# Fitting a minibinder to a Flavobacteriaceae peptidase

A tryptophan in a surface loop of the target, a Flavobacteriaceae peptidase, lies against the strands of a 66-residue minibinder. Every structure and binding outcome here is a computed prediction, not a measurement.

Target sequence: MSLDGTTYANTLQIGTATANEATIVYVRFTPSVTGNATGTLIISNTDADAVVVSLSGNSPAVIHNYQTFNQQRLAMGGGYDQSNTQTFNLHNDLTAIETVKMYVKLTCPAGGCDEWDVYANVKVKDPATGELYELGRYITPYWNDNSQLERGFEYDVTDFKSLLTGATELRIRTECWNDKGYQVSVDFDYIEGTPDYPYYAVTPILSYDDWSSSGVPYGVAHNFDLDKTVSIPANAESTHLRTIISGWGHATPEDTGTGRGCAEWCYRTHSVKINGANTFDHYMGPMNCAANPVNNQSPGNWSADRAGWCPGMEVPTRLDVFGTSLAGNTFAFEYDFEDWTNDGENGNAYYATSIFVVVKSNTPINAPIVTN

Starting binder: MRKIWLLKSGKEIIVMPDPPDDFGTPDDDEEVTVFLLSKERKLLIEKKIKYKDRKKLVKELKEKHN

This is the structural model for those sequences.
Amino acid sequence: MSLDGTTYANTLQIGTATANEATIVYVRFTPSVTGNATGTLIISNTDADAVVVSLSGNSPAVIHNYQTFNQQRLAMGGGYDQSNTQTFNLHNDLTAIETVKMYVKLTCPAGGCDEWDVYANVKVKDPATGELYELGRYITPYWNDNSQLERGFEYDVTDFKSLLTGATELRIRTECWNDKGYQVSVDFDYIEGTPDYPYYAVTPILSYDDWSSSGVPYGVAHNFDLDKTVSIPANAESTHLRTIISGWGHATPEDTGTGRGCAEWCYRTHSVKINGANTFDHYMGPMNCAANPVNNQSPGNWSADRAGWCPGMEVPTRLDVFGTSLAGNTFAFEYDFEDWTNDGENGNAYYATSIFVVVKSNTPINAPIVTN
Amino acid sequence: MRKIWLLKSGKEIIVMPDPPDDFGTPDDDEEVTVFLLSKERKLLIEKKIKYKDRKKLVKELKEKHN
């Protein structure tokens, strides 16, 4: 509080006043953290009841934006590819970064976009392993762009922040079925604040996410490895799993009376087993596609619910948080698909599945070790 | 409804209805497009057929490209 607008204190004394005198009191907001804050100004005298004035203020976060891919054409044919890989210079100093957001904007080339709702993702290269890690997955809208979303598709990619700094190799991919395809733009927001932990590390457990049909075959015998041994560093203070899963194909038998083939339409619950115990469930169910703000997808069947995804939407990132630190522990991981048998009459079914283990610490931390 | 087969060779067969509709079965005389993709996702075959002829063509492509 101040009487002159330059010298501030938490308390002030106002001397003896004449009748009808008005005193200007200046109030200053000096935040120590970002966001909304509330307080009170109390005006009191021994001879009168106190007057209480409610105060509020806001300190917005500082954001550093990085444009990467800028209307990069992806298509099938016409001299284009369904994928593009480039290296970008991203934010260097992560010490004051609380949150990293990724945005994916789609625009149509001349003559329009791809007619179909297709599998698409963004990956980052881990320079230590040479492997590509799935940051986010989406389904393209039928016929059109995602311009009804101000920033496009949005992902919290903070879990990968140790890989999203300096010289960074990114890959975009869209399973386009025509030579028009999409023009793909990707940008990153680095949001200043106090991170929960200064050090993050991430290791893939499953990476069956290169294409929709590169997913785990469902309802048939296969040689895909779904059983892993996971070793957590001794200094881990937080451990969670990060999963992206989407079902593809129209294989039969359908669930009785539903018309829903697998794995695009059939509702299923798949499970994470830890040391042989069913620990987390992933329900692949309706998402209310009719409420999707990206509704400019006519004549496509965009409003009908798929199992765990919608046309013209981000595929959900599923976070499974362990209730205790797993520091120094080694456990058996298994991804267990709900029992079903493909009859072989209507093609294959697939679950495109990426799963990461993420660890955080107040001290420099090594990546978890994942072995068969 | 799009129908997909991944072959032992890494090639892929897709039966794709026209117009695009992931819900409902095409009529026998409706046109569909059959794609064959390489392991590298390059287009090897694109053929428009009547829906009733899809099983024969898929069988031929499986025998030839598996």

Each trial makes one swap in the parent sequence, meaning the best design so far. Residues mentioned with numbers up to 66 are the binder's, and all higher numbers are the target's.

## The binder's loop, second strand and helix

Problem 1. Loop residue Pro20 rests against the target's Trp116 and Trp143. Does P20K enhance predicted binding?

Solution. Yes, it does, and the swap is kept. Lys20 retains Trp143 and trades Trp116 for Pro299, while Phe23 gains contact with Asn301. A longer side chain and freer backbone may help the loop settle.

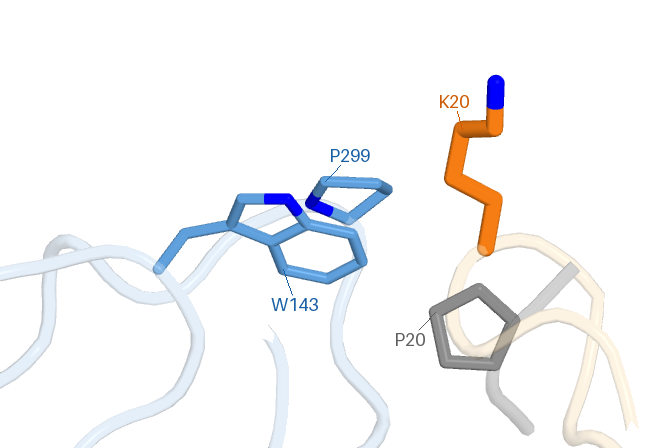
P20K near target Trp143 and Pro299, with the old binder overlaid on the new pose: old side chain gray, new one orange, target residues blue. Only one of the repeated predictions is pictured each time, with dashes for its possible hydrogen bonds; some don't hold up in repeat predictions, and the text doesn't count them.

Problem 2. Glu12, on the second strand, hydrogen-bonds to Ser213. Does E12L push predicted affinity up or down?

Solution. Down. Leucine only grazes Ser213, and its side chain cannot hydrogen-bond, which probably explains the loss.

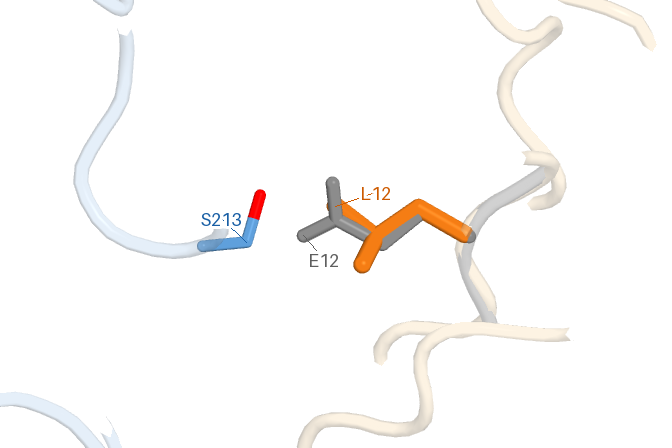
E12L beside target Ser213.

Problem 3. Lys55, in the helix, forms a salt bridge with Glu345. Does K55L tend to improve or spoil modelled binding?

Solution. It seems to do neither, so the parent sequence stands. Leucine hardly reaches Glu345, suggesting that this bridge contributes little.

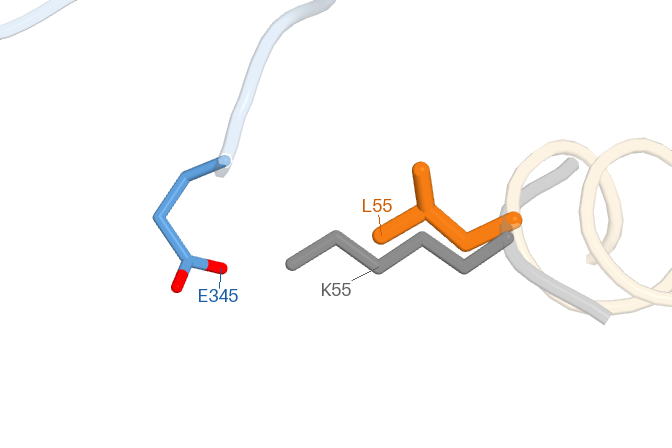
K55L beside target Glu345.

Problem 4. Pro17, on the second strand, lies against Trp116. Can P17W out-bind the parent sequence in the prediction?

Solution. Yes, it can, and it carries forward. Trp17 only brushes Trp116 and His250, but the binder's Arg2 shifts from Trp116 to Trp248, gains a salt bridge with Glu264 and pairs backbones with His250. The benefit may therefore be indirect.

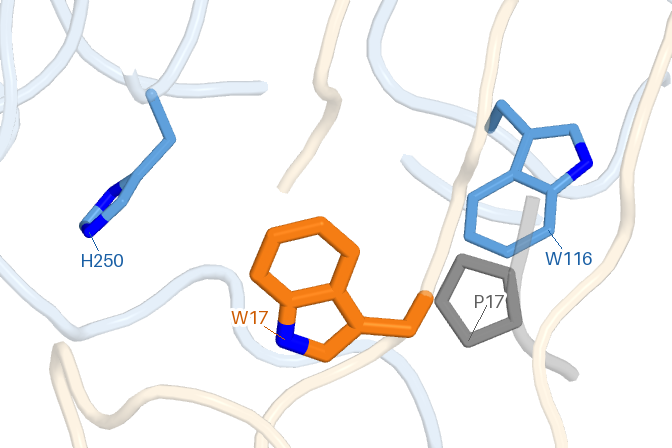
P17W near target Trp116 and His250.

Problem 5. Neighbouring Met16 nestles against Trp116 and Trp177. Does M16R enhance computed binding?

Solution. No, it reduces it. Arg16 keeps Trp116 and forms a salt bridge with Glu115, but leaves Trp177, while Arg2 loses its bridge to Glu264. These aromatic rings seem to prefer a nonpolar partner here.

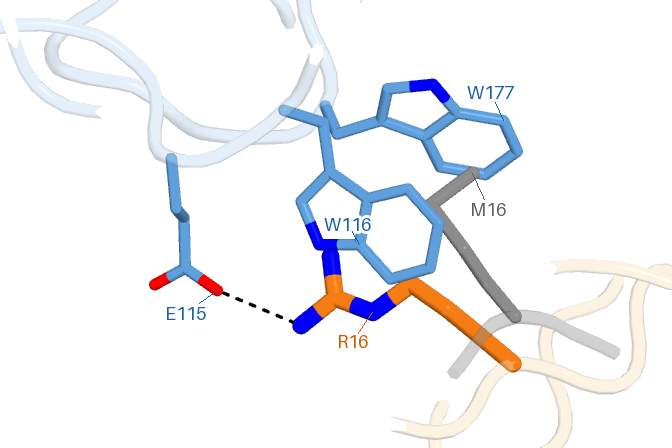
M16R among target Glu115, Trp116 and Trp177.

## The first strand and the Met76 patch

Problem 6. Ile4, on the first strand, touches Trp248, Gly249 and Tyr350 and pairs backbones with Asn348. Does I4E move expected affinity up or down?

Solution. Down, by a lot. Glu4 keeps the backbone bond and Tyr350 but loses Trp248 and Gly249, and Arg2 loses its bonds to Asp117. A charge is probably costly against this largely nonpolar surface.

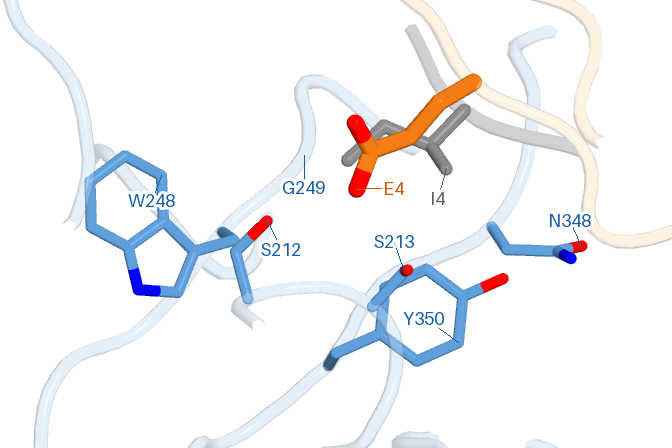
I4E with target Trp248, Gly249, Asn348 and Tyr350.

Problem 7. I4Y puts an aromatic ring in place of that same isoleucine, by Trp248, Gly249 and Tyr350. Is it predicted to improve or spoil binding?

Solution. It tends to spoil it. Tyr4 keeps isoleucine's partners and adds Ser213, yet Arg2 and Lys3 lose hydrogen bonds to the His250 backbone. The bulkier ring may nudge the strand out of place.

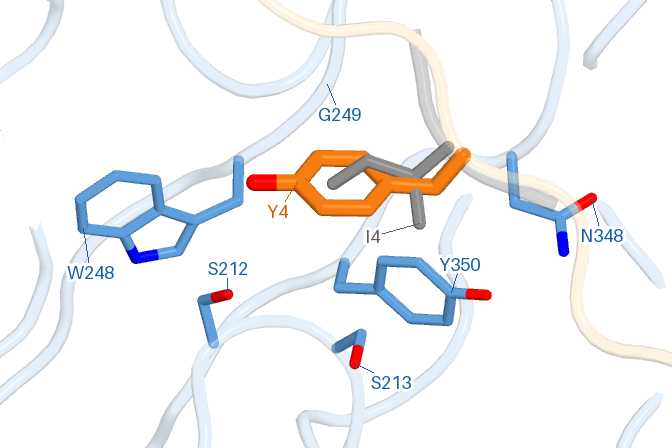
I4Y with target Ser213, Trp248, Gly249 and Tyr350.

Problem 8. Loop residue Leu43 leans on the target's Met76. Can L43Y be expected to out-bind the parent sequence?

Solution. No, it falls far short. Tyr43 still meets Met76, but Arg2 loses its bridge to Glu264, Lys3 its bond to His250 and Ile4 its contact with Trp248. Extra bulk here may shift the whole binder.

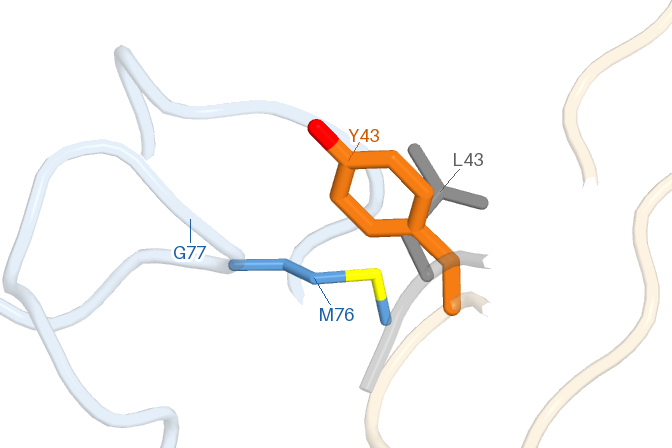
L43Y beside target Met76 and Gly77.

Problem 9. L43F replaces the same leucine against Met76, using a ring with no hydroxyl. Does it enhance predicted binding?

Solution. No, it greatly reduces it. Phe43 reaches Met76 and Trp177, yet the same first-strand contacts disappear. This points to the ring itself, rather than tyrosine's hydroxyl, as the likely trouble.

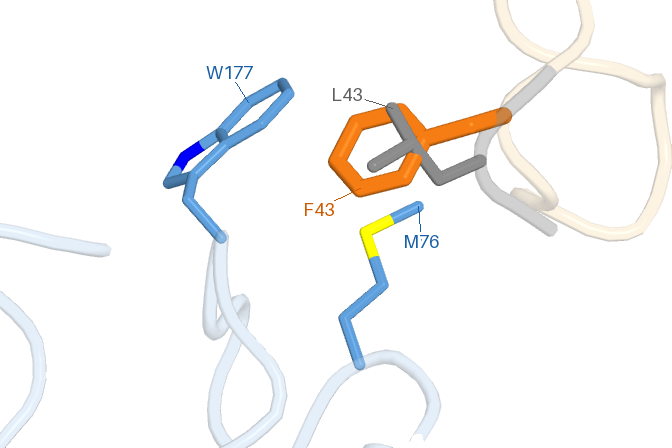
L43F beside target Met76 and Trp177.

Problem 10. I4T shortens the isoleucine facing Trp248, Gly249 and Tyr350. Does it push modelled affinity up or down?

Solution. Sharply down. Thr4 holds Asn348 and Tyr350 but gives up Trp248 and Gly249, and Arg2 and Lys3 lose bonds nearby. Threonine branches like isoleucine, so the swaps here together suggest that size and nonpolar character both matter.

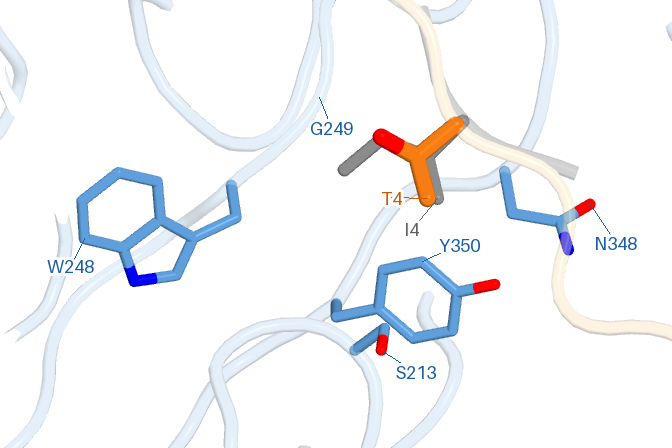
I4T with target Trp248, Gly249, Asn348 and Tyr350.

Problem 11. Arg2 forms salt bridges with Asp117 and Glu264, lies against Trp248 and hydrogen-bonds to the backbones of Asp117 and His250. Does R2K tend to improve or spoil predicted binding?

Solution. It spoils it badly. Lys2 keeps Trp248 and a hydrogen bond to His250 but engages neither acid. Charge alone seems insufficient: arginine's broad guanidinium group can span partners that lysine's single amine probably cannot.

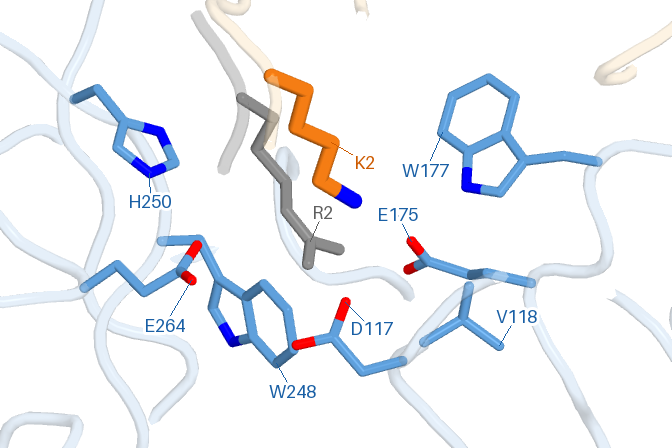
R2K among target Asp117, Trp248, His250 and Glu264.

## The second strand and its adjoining loop

Problem 12. E12Y replaces the glutamate that hydrogen-bonds to Ser213. Can this variant out-bind the parent sequence, as modelled?

Solution. No, it falls well short. The variant cannot be placed reliably on the target, so no contacts are available to explain this large loss.

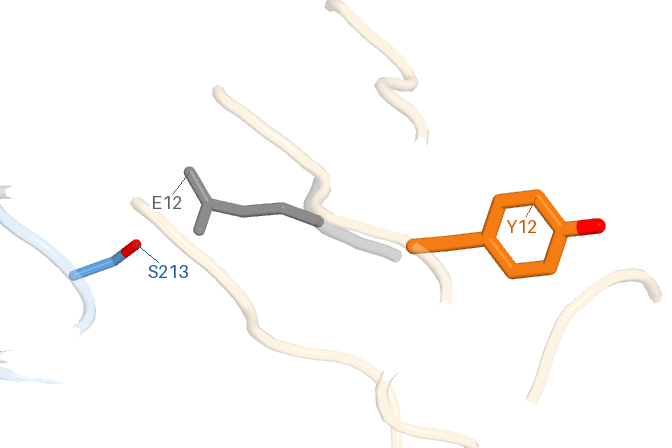
E12Y near target Ser213, with the variant overlaid on the earlier design's pose.

Problem 13. Ile14, on the second strand, sits against Trp177. Does I14W enhance predicted binding?

Solution. Yes, it does, and Trp14 joins the parent sequence. Its partner is still Trp177, and the broad indole plausibly covers that ring better. The gain comes even though Ile4 slips away from Trp248 and Gly249.

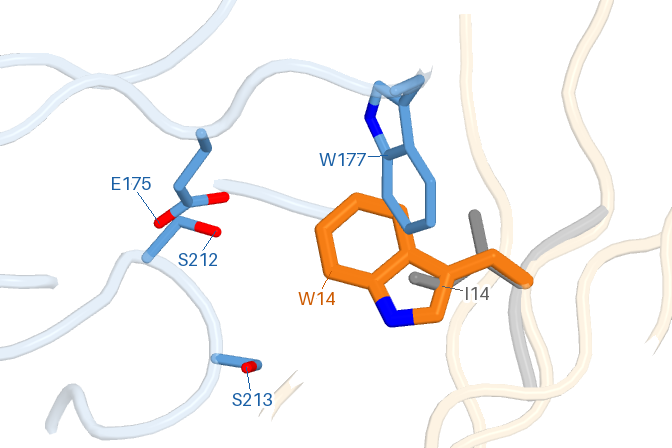
I14W with target Glu175, Trp177, Ser212 and Ser213.

Problem 14. Loop residue Asp18 touches Gly300 and Asn301, hydrogen-bonding to the latter's backbone. Does D18P send computed affinity up or down?

Solution. Neither direction, it seems, and Asp18 stays. Pro18 merely skims Trp116, but the Trp17 backbone now bonds to that residue, and Pro19 meets Glu115 and Trp116. These gains may offset the lost contacts.

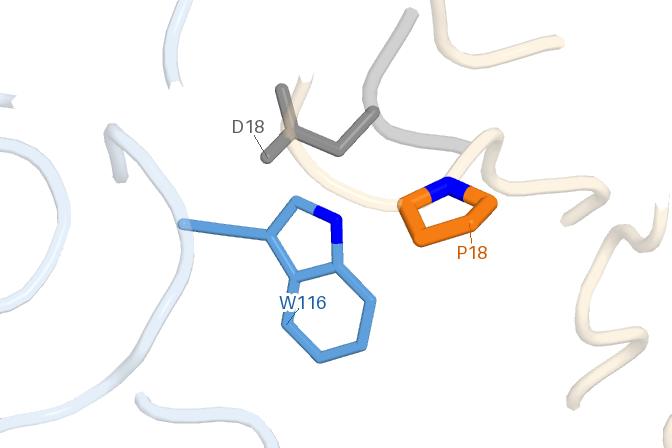
D18P near target Trp116, with the old binder overlaid on the new pose.

Problem 15. Further along the loop, Phe23 rests on Gly259, Arg260 and Trp265. Is F23E expected to improve or spoil binding?

Solution. It seems to do neither, and the swap is not kept. Glu23 holds the same partners and adds a salt bridge with Arg260, perhaps just repaying the loss of aromatic surface.

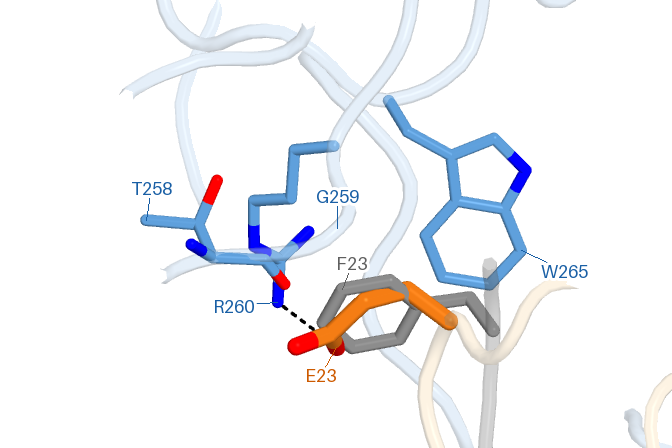
F23E with target Gly259, Arg260 and Trp265.

Problem 16. W14M puts a flexible side chain where the binder's tryptophan meets Trp177. Is it predicted to out-bind the parent sequence?

Solution. No, it falls far short. Met14 still touches Trp177, but Lys3 loses its bond to His250 and Trp5 its contact with Asn346. Like isoleucine, methionine lacks the broad, flat face that Trp177 appears to favor here.

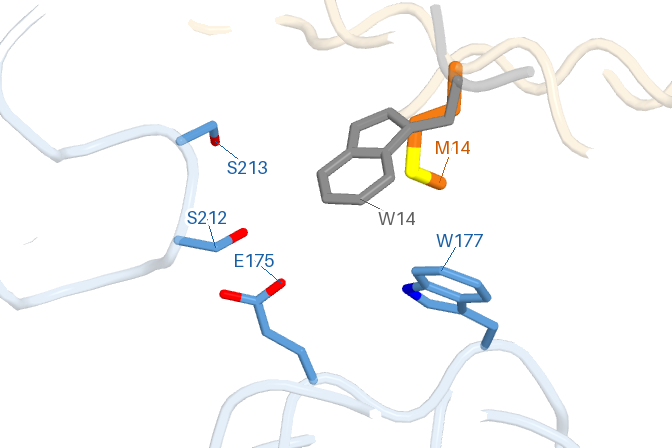
W14M with target Glu175, Trp177, Ser212 and Ser213.

## The whole interface

The best design combines P20K, P17W and I14W. It is predicted to bind far better than the starting binder, with a confidently modelled interface.

Final binder: MRKIWLLKSGKEIWVMWDPKDDFGTPDDDEEVTVFLLSKERKLLIEKKIKYKDRKKLVKELKEKHN

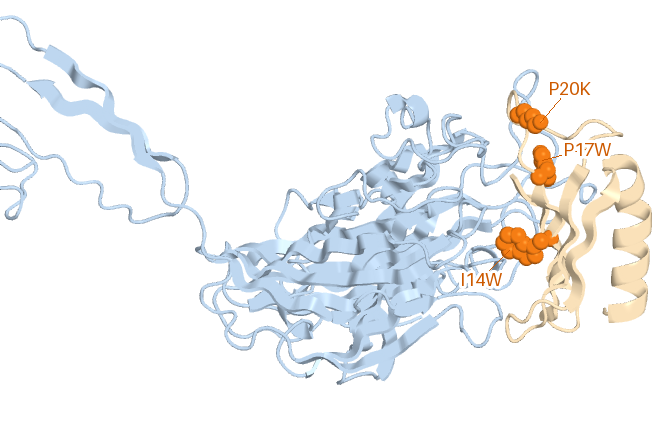
The final complex, with the target pale blue, the binder pale orange and side chains that differ from the start as orange spheres.

The predictions favor a first strand anchored by arginine at position 2, bridging the target's Asp117 and Glu264, and by backbone bonds to His250 and Asn348. Position 4 does best with medium-sized, nonpolar isoleucine against Tyr350. On the second strand, they favor glutamate at 12 for Ser213, tryptophan at 14 for Trp177, and methionine at 16 across Trp116 and Trp177. Tryptophan at 17 and lysine at 20 also help, possibly indirectly, while positions 18, 23 and 55 tolerate the swaps tried.

The same predictions argue against lysine at 2, a charged, smaller polar or aromatic residue at 4, leucine or tyrosine at 12, giving up the ring at 14, and arginine at 16. At position 43, beside the target's Met76, they strongly favor leucine over an aromatic ring.